# Designing an antibody Fv against a KTSC domain-containing protein

The target is a KTSC domain-containing protein from Actinomycetes, or possibly one domain of it.

Target sequence: MEMIPMRHSKALEEMGYDLEDRTLRVRFRSGGLYDYLDVAPEIVEGLLGSAHPWTEWGRRVLEHDVRRLG

The site spans helices, strands and loops, with charged side chains set beside hydrophobic ones. The binder is an antibody Fv, made of heavy and light variable domains.

Starting design: VH: EVQLVQSGAEVKKPGASVKVSCKASGYTFTDYFMHWVRQAPGQGLEWIGYIRAKFGEITYRRKFQGRVTMTADTSTSTVYMELSSLRSEDTAVYYCARSPPGQLKLILFDYWGQGTLVTVSS VL: DVQVTQSPSSLSASVGDRVTITCRSSQSLDDGGGFDLLSWYLHKPGKAPQLLIYEVSNRASGVPDRFSGSGSGTDFTLTISSLQPEDFATYYCQQGYLFTITFGQGTKVEIK

Structure prediction before any mutation:
């Protein structure tokens, strides 16, 4: 999964998305790597297009099932 | 109706191991996190770790790393917690508790087992 | 591990009193997302713990509205606006930062 730097987010270091699996991978600047499952691509587009990605979209991401990677 | 039913009380000597079971019913067992929490006499609640069968996901509190093993049997919807190298300070009531999927709900322990007293004495 | 410390360790109160219990975490629980992963539990001897408050301020199902939670960052409060006879118990705060869970040491609320 290709990871994209989230340079304008205070919370997110990088994120990636697998459209086939609908899996959003997030690395937080506080540490930790997580997969959020069954995430619609519209949420990912929102994260990429927002000036405040985690503030605007973070709660919707956190409502999804999650797998801790590290 | 959600139920978590634990195995009966145990008396063990120092250095032995104990294995406590927690049988779940009334929900999709593999989707939920199962936590273990203990309370020693006169002490507060202490989280030990969780297991989630769906991804084979296990997390132990660092204090217990190396002494605790959690397993799940999906065919019987049962979680096991084994604590080895027992000491007198491991005497406690051990609870299983579930939490729903999702990071916001990880600490939402909505149903608890009845508790299992483990006594470690010479 | 993130530690949470409760204050006071015990208190004596009468039925009808307003009771306030505080919980302080060793690190901010607001991990840049504005979500404080902190819960409050009630525990009576011989019974399993009971969830009262989750996500700082949300009452669990069936919990009376005399229980309220507040706070952010490192400082959190459980308030019982008018203590009832069934409220004499030990109360615990709980945090779940980064999938690691800790409980406070507990606050015992006793009959004065």
């Amino acid at each position: 999964m290709e990871m994209i730097p989230m340079r304008h987010s205070k919370a997110l270091e990088e994120m990636g998305y697998d459209l086939e699996d609908r899996t959003l991978r997030v690395r937080f600047r506080s540490g930790g790597l997580y997969d959020y499952l069954d995430v619609a691509p519209e949420i990912v587009e929102g994260l990429l297009g927002s000036a405040h990605p985690w503030t605007e979209w973070g709660r919707r991401v956190l409502e999804h099932d999650v797998r801790r990677l590290g | 109706e959600v139920q978590l039913v634990q195995s009966g009380a145990e008396v063990k000597k120092p250095g032995a191991s104990v294995k406590v079971s927690c049988k779940a019913s009334g929900y999709t067992f593999t989707d939920y996190f199962m936590h273990w929490v203990r309370q020693a006499p006169g002490q507060g609640l202490e989280w030990i770790g969780y297991i989630r069968a769906k991804f084979g996901e296990i997390t132990y509190r660092r204090k217990f790393q190396g002494r605790v093993t959690m397993t799940a049997d999906t065919s019987t919807s049962t979680v096991y917690m084994e604590l080895s190298s027992l000491r007198s300070e491991d005497t406690a009531v051990y609870y299983c508790a579930r939490s729903p999927p999702g990071q916001l709900k990880l600490i939402l322990f909505d149903y608890w087992g009845q508790g299992t007293l483990v006594t470690v004495s010479s | 591990d993130v530690q949470v410390t409760q204050s006071p360790s015990s208190l004596s109160a009468s039925v009808g009193d307003r009771v306030t219990i505080t919980c302080r975490s060793s690190q901010s629980l607001d991990d840049g997302g504005g979500f404080d992963l902190l819960s409050w539990y009630l525990h009576k001897p011989g019974k399993a713990p009971q969830l009262l408050i989750y996500e700082v301020s949300n009452r669990a199902s069936g919990v009376p509205d005399r229980f309220s939670g507040s706070g952010s960052g490192t400082d959190f409060t459980l308030t019982i606006s008018s203590l009832q006879p069934e409220d004499f118990a030990t109360y615990y705060c709980q945090q779940g930062y980064l999938f690691t869970i800790t409980f406070g040491q507990g606050t015992k609320v006793e009959i004065k």

Numbering runs sequentially along each chain and follows no antibody scheme. On the target, the site includes Trp54, Arg59, Leu62 and Glu63 in helices, Tyr34, Leu37, Val66, Arg67 and Arg68 in strands, and Ser30, His64 and Asp65 in loops.

All structures, and all judgments of whether binding rises, falls or holds, are computed rather than measured. Each candidate is made from the baseline, the best design so far, and compared with it.

1. Is a candidate with heavy K54H and heavy E57F a tighter or a looser binder than the starting design? Result: Looser, by prediction. In the baseline, heavy Lys54 in CDR-H2 forms a salt bridge with target Asp65, while heavy Glu57 grazes target Val66, Arg67 and Arg68. The candidate cannot be placed reliably on the target, so its contacts are unknown. Each mutation removes a charge that complements the nearby surface, and either could be responsible. Neither is kept.

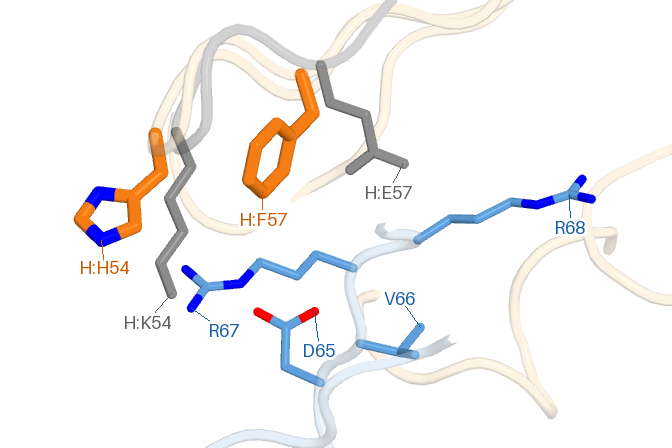
Heavy K54H and E57F, with old side chains in gray, new ones in orange, and target Asp65, Val66, Arg67 and Arg68 in blue. Throughout, dashed lines are the polar contacts of just the one model drawn; a bond that most other predictions lack is treated as absent in the text.

2. What is the likely effect of heavy G102W? Result: A predicted loss in binding. Heavy Gly102 in CDR-H3 lightly brushes target Leu62, His64, Asp65 and Val66. With tryptophan there, no trustworthy model of the complex emerges. Glycine takes little room and allows unusual backbone angles, so a large ring may crowd the interface or distort the loop. Glycine stays.

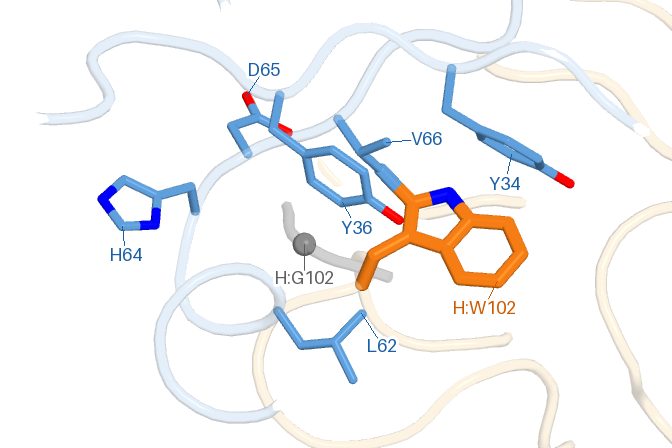
Heavy G102W with target Leu62, His64, Asp65 and Val66.

3. Should you expect heavy E57M to leave binding intact, or change it? Result: Change it, for the worse, according to the prediction. Heavy Glu57 has only marginal contact with the target strand carrying Arg67 and Arg68, yet the methionine candidate has no dependable bound arrangement. A well-placed carboxylate may attract those arginines even without close packing, which a neutral side chain cannot do as well. The baseline stands.

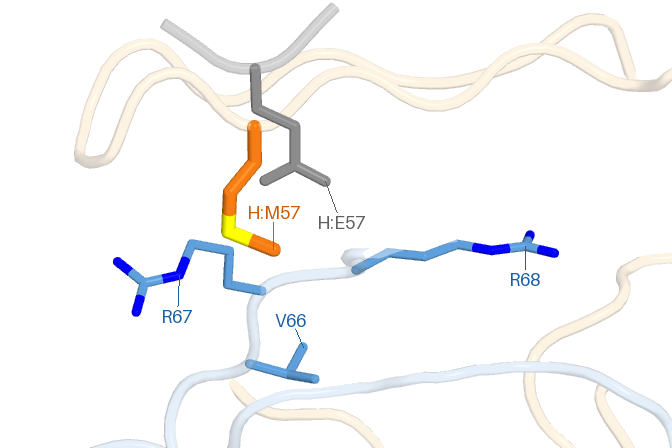
Heavy E57M with target Val66, Arg67 and Arg68.

4. Would you expect light E55R to help this binder engage the target? Result: No, it is predicted to hinder engagement. Light Glu55 in CDR-L2 forms a salt bridge with target Arg59. The candidate's position on the target is too uncertain to read, but reversing the charge plausibly turns attraction into repulsion. Glutamate is retained.

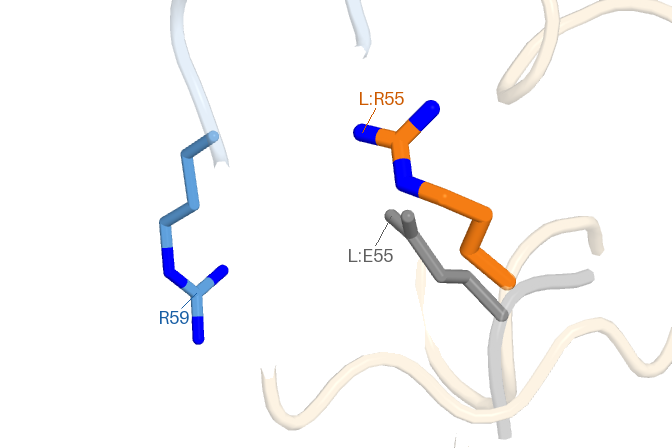
Light E55R with target Arg59.

5. How, does light D31E change binding? Result: It boosts predicted binding. Light Asp31 in CDR-L1 just reaches target Ala11, and the longer Glu31 holds no consistent contact of its own. However, neighboring light Gly32 gains a backbone hydrogen bond to target Ser30. Since the charge is unchanged, the benefit may come from a shift in how the loop sits. This candidate becomes the baseline.

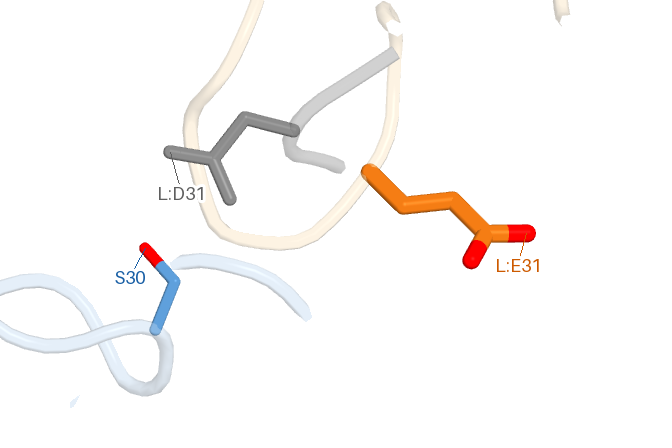
Light D31E with target Ser30.

6. Relative to the new baseline, does heavy R52Y make a tighter or a looser binder? Result: Looser, as modelled. Heavy Arg52 in CDR-H2 forms a salt bridge with target Asp65 and a hydrogen bond to the backbone of target Val66. Tyrosine lies against Asp65 and hydrogen bonds to it, but supplies neither the positive charge nor the link to Val66. A new backbone hydrogen bond between heavy Gln103 and target Leu62 apparently fails to compensate. Arginine stays.

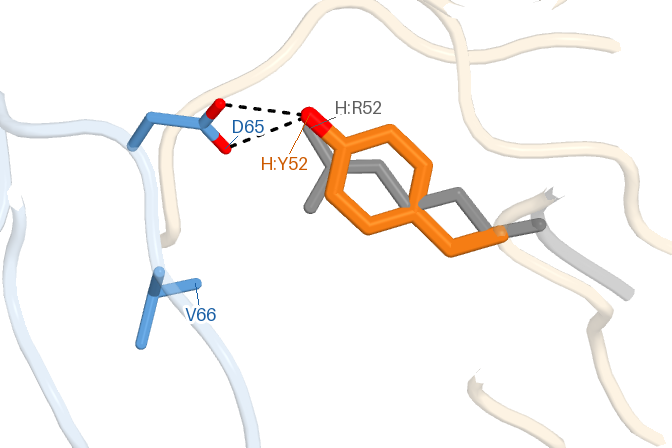
Heavy R52Y with target Asp65 and Val66.

7. What is the likely effect of combining heavy F55M with light Y97L? Result: A loss in computed binding. Heavy Phe55 in CDR-H2 rests against target Leu37 and Arg67, whereas methionine reaches only Leu37. In CDR-L3, leucine loses the faint contact that light Tyr97 has with target Ser30. Hydrogen bonds from heavy Arg52 to target Val66 and from heavy Thr59 to target Arg68 also disappear, as does packing between heavy Leu104 and target Glu63. The flat phenyl ring may brace CDR-H2, but the two mutations cannot be judged separately. Both are dropped.

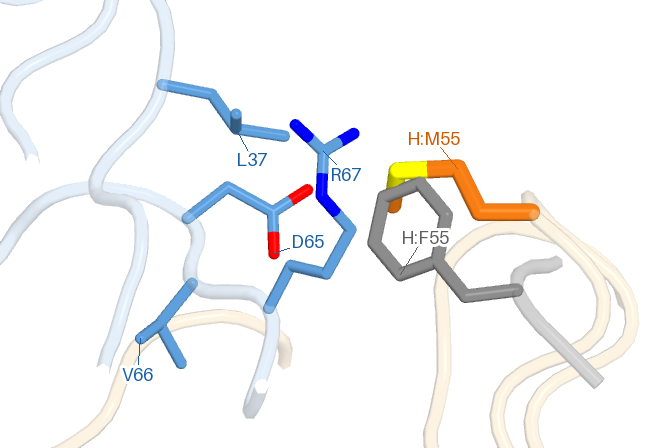
Heavy F55M with target Leu37, Asp65, Val66 and Arg67.

8. Do heavy L104D and light G32A together leave binding intact, or change it? Result: They are predicted to change it for the worse. Heavy Leu104 in CDR-H3 sits against target Arg59, Leu62 and Glu63. Aspartate adds a backbone hydrogen bond with Leu62, but loses Arg59 and brings a negative charge close to Glu63. Light Ala32 gives up the glycine's hydrogen bond to target Ser30 and only skims target Ala11 and Trp54. Either cost could outweigh the new contacts that heavy Gln103 makes with target Leu62 and Val66. The baseline is unchanged.

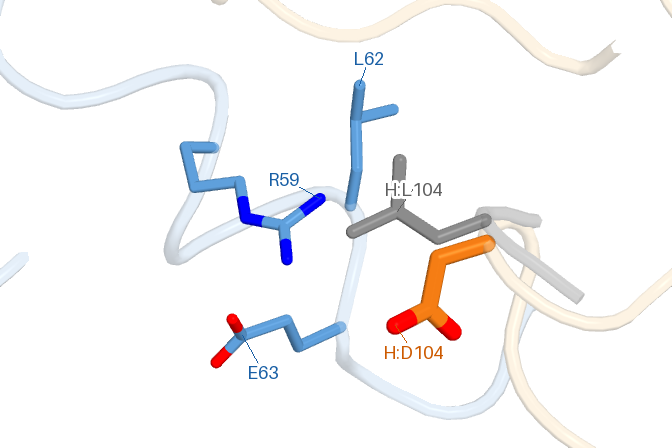
Heavy L104D with target Arg59, Leu62 and Glu63.

9. Would you expect heavy F33Y to help the binder engage the target? Result: Yes, it is expected to help. Heavy Phe33 in CDR-H1 has no lasting target contact, and tyrosine only brushes target Val66. The clearer gains lie elsewhere: heavy Tyr50 hydrogen bonds to target Arg68, and the backbone of light Gly33 to target Trp54. The added hydroxyl may adjust how the Fv is seated, though its own contact does not explain the result. The mutation joins light D31E in the baseline.

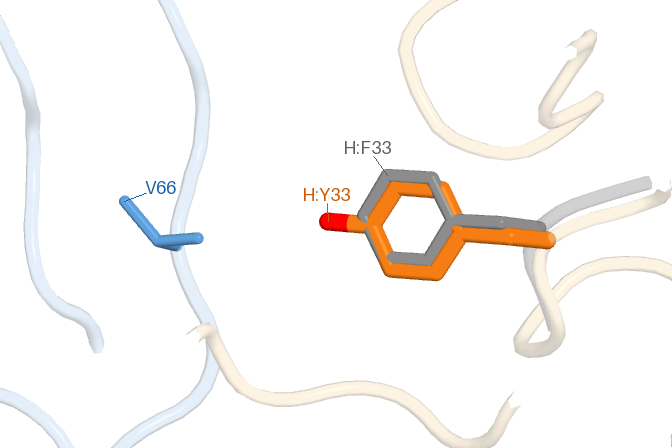
Heavy F33Y with target Val66.

10. How does heavy G102Y change binding to the target? Result: It sharply erodes predicted binding. Where glycine makes only glancing contact, tyrosine presses against target Glu63 and His64. Heavy Gln103 gains packing with target Tyr34, and light Glu31 gains hydrogen bonds to target Ser30 and Tyr34. Meanwhile, heavy Tyr50 loses target Arg68 and heavy Leu104 loses target Glu63. Bulk here seems to rearrange the interface unfavorably, despite the added contacts. Glycine is kept.

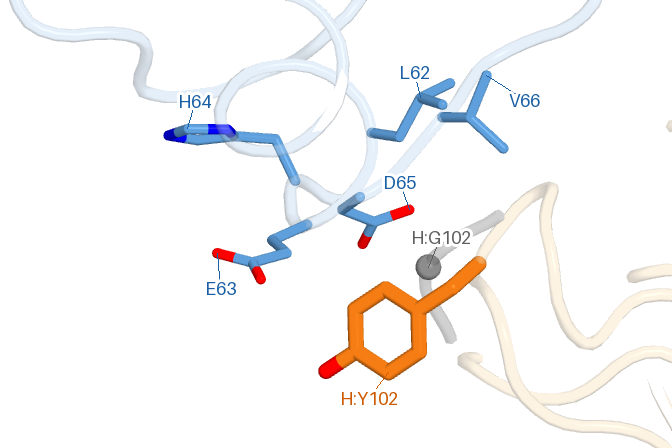
Heavy G102Y with target Leu62, Glu63, His64 and Asp65.

11. Is the heavy Q103R candidate a tighter or a looser binder than the baseline? Result: Looser, by computation. Heavy Gln103 in CDR-H3 hydrogen bonds to target Tyr36 and lies against target Leu62. Arginine keeps the packing but loses the hydrogen bond. The bonds from heavy Tyr50 to target Arg68 and from light Gly33 to target Trp54 go too. A charged group may be poorly suited to this partly hydrophobic spot, and the mutation is set aside.

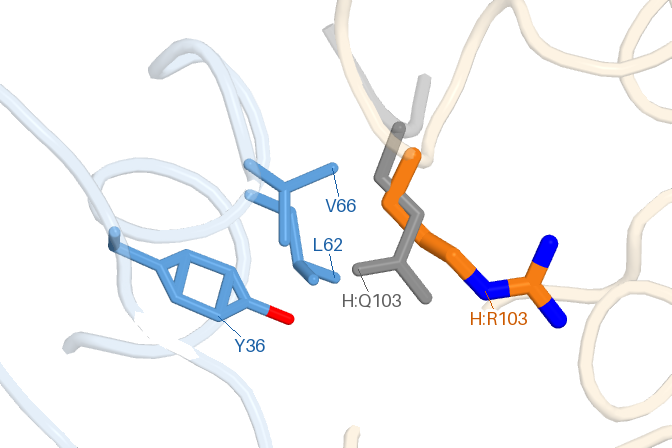
Heavy Q103R with target Tyr36, Leu62 and Val66.

12. What is the likely effect of heavy R52G together with heavy G102T? Result: A large predicted loss in binding. Heavy Gly52 replaces none of the arginine's bonds to target Asp65 and Val66. Heavy Thr102 packs against target Glu63, His64 and Asp65, while heavy Tyr33 and Pro101 gain hydrogen bonds to the target's Val66 backbone. However, heavy Lys54 loses its salt bridge, and heavy Tyr50 and light Phe99 both lose target Arg68. Each position has already responded poorly to substitution, so both mutations may contribute. Neither is carried forward.

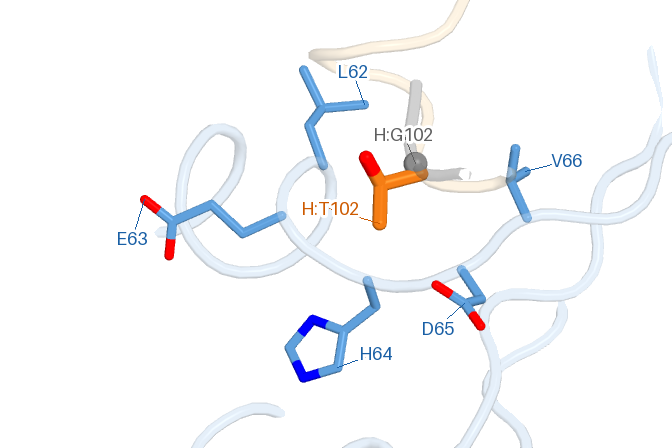
Heavy G102T with target Glu63, His64, Asp65 and Val66.

13. Should you expect heavy L104R to preserve binding, or change it? Result: Change it, with a predicted turn for the worse. Arginine still lies against target Leu62 and Glu63, but leucine's packing with target Arg59 gives way to a close approach of positive charges. Light Gly33 also loses its hydrogen bond to target Trp54. With Arg59 and Glu63 both nearby, a charge of either sign meets a like charge, which may explain why neutral leucine fits. Leucine stays.

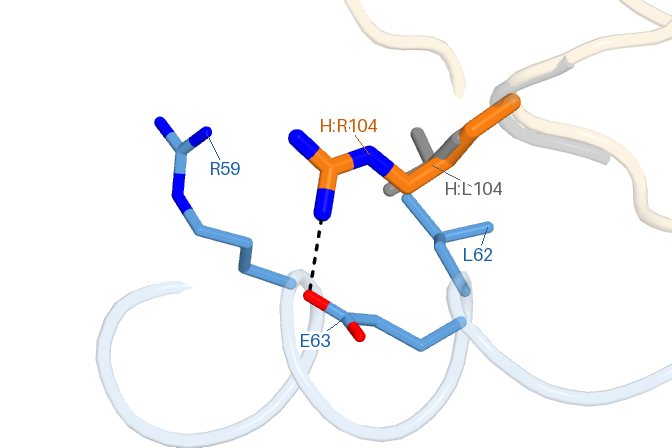
Heavy L104R with target Arg59, Leu62 and Glu63.

14. Would you expect heavy E57D to help engagement? Result: No, it is predicted to hinder it greatly. Aspartate packs against target Arg67, where glutamate only skirts the strand. Yet heavy Tyr50 and light Phe99 lose target Arg68, and heavy Arg52 loses its hydrogen bond to the backbone of target Val66. The charge is the same, so reach appears to matter too: the shorter side chain may draw CDR-H2 out of position. Glutamate remains.

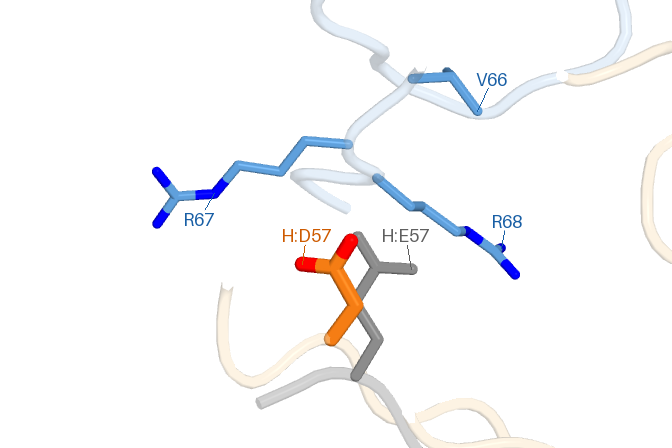
Heavy E57D with target Val66, Arg67 and Arg68.

15. How do heavy Q103Y and light F35V together change binding? Result: They strongly boost predicted binding. Heavy Tyr103 keeps the glutamine's packing with target Leu62, without the hydrogen bond to target Tyr36. In CDR-L1, light Val35 contacts target Arg59 and Leu62, as the phenylalanine does. Elsewhere, heavy Glu57 now packs against target Arg68 and forms a salt bridge with it, and light Glu31 takes over from light Gly33 in hydrogen bonding to target Trp54. Redistributing bulk around Leu62 may seat the Fv better, but neither mutation can be credited alone. Both enter the baseline.

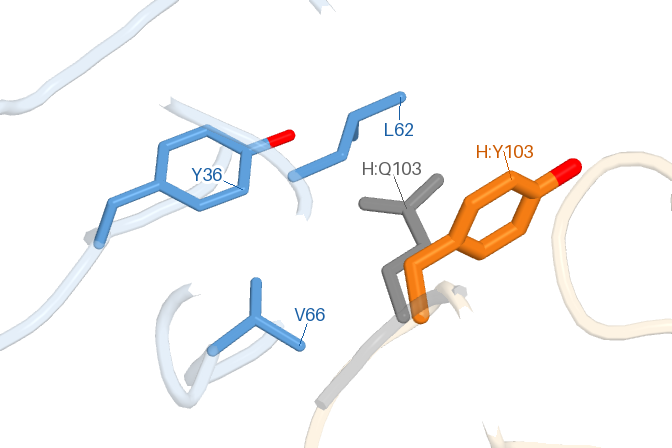
Heavy Q103Y with target Tyr36, Leu62 and Val66.

16. Relative to this baseline, is a candidate with heavy F55D and light L98Y a tighter or a looser binder? Result: Far looser, by prediction. Heavy Phe55 covers target Leu37 and Arg67, while light Leu98 in CDR-L3 sits at the fringe of target Ser30, Tyr34 and Arg68. The candidate yields no reliable complex. Aspartate is probably a poor partner for Leu37, and tyrosine may crowd its surroundings, but the cause is unresolved. Both are discarded.

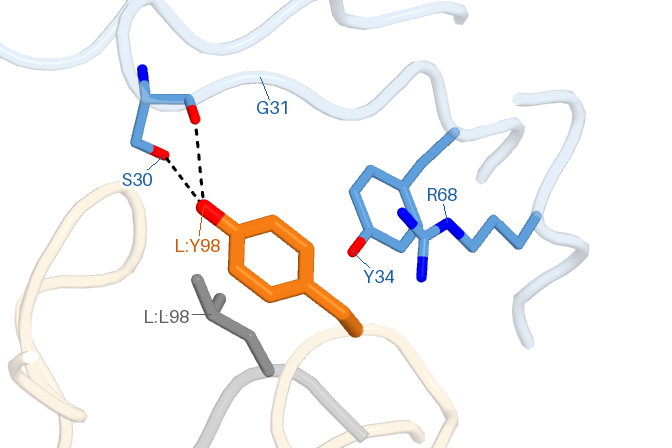
Light L98Y with target Ser30, Gly31, Tyr34 and Arg68.

The best design overall is candidate 15, which carries heavy F33Y and Q103Y with light D31E and F35V. It is predicted to bind far better than the start, and its interface is modelled with confidence.

Final design: VH: EVQLVQSGAEVKKPGASVKVSCKASGYTFTDYYMHWVRQAPGQGLEWIGYIRAKFGEITYRRKFQGRVTMTADTSTSTVYMELSSLRSEDTAVYYCARSPPGYLKLILFDYWGQGTLVTVSS VL: DVQVTQSPSSLSASVGDRVTITCRSSQSLDEGGGVDLLSWYLHKPGKAPQLLIYEVSNRASGVPDRFSGSGSGTDFTLTISSLQPEDFATYYCQQGYLFTITFGQGTKVEIK

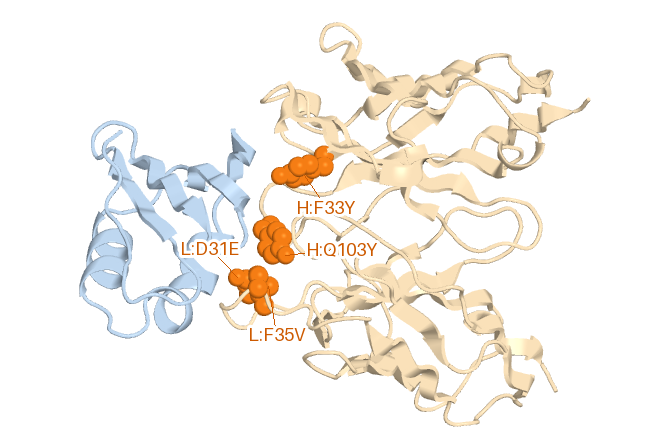
The whole final complex, with the target in pale blue, the binder in pale orange and the side chains that differ from the start as orange spheres.

What does this target want from a binder? Along the target's stretch from Asp65 to Arg68, the predictions favor complementary charges in CDR-H2: heavy Arg52 and Lys54 for Asp65, and heavy Glu57, with its full length, for Arg68. Heavy Tyr50 and Thr59 add hydrogen bonds to that arginine. Aromatic rings complete this patch, with heavy Phe55 on target Leu37 and Arg67, and light Phe99 on target Tyr34, Val66 and Arg68.

Around target Leu62, the predictions favor uncharged packing from heavy Leu104 and from the pairing of heavy Tyr103 with light Val35, while acidic light Glu55 meets target Arg59. They also favor light Glu31 and heavy Tyr33, whose benefits seem at least partly indirect, and a compact glycine at heavy 102.

The predictions argue against bulk at heavy 102, charge at heavy 103 or 104, shortening or neutralizing heavy Glu57, and removing or reversing the charges that form salt bridges. Extra contact at a mutated position is a poor guide when the rest of the interface, especially around target Arg68, loses its partners.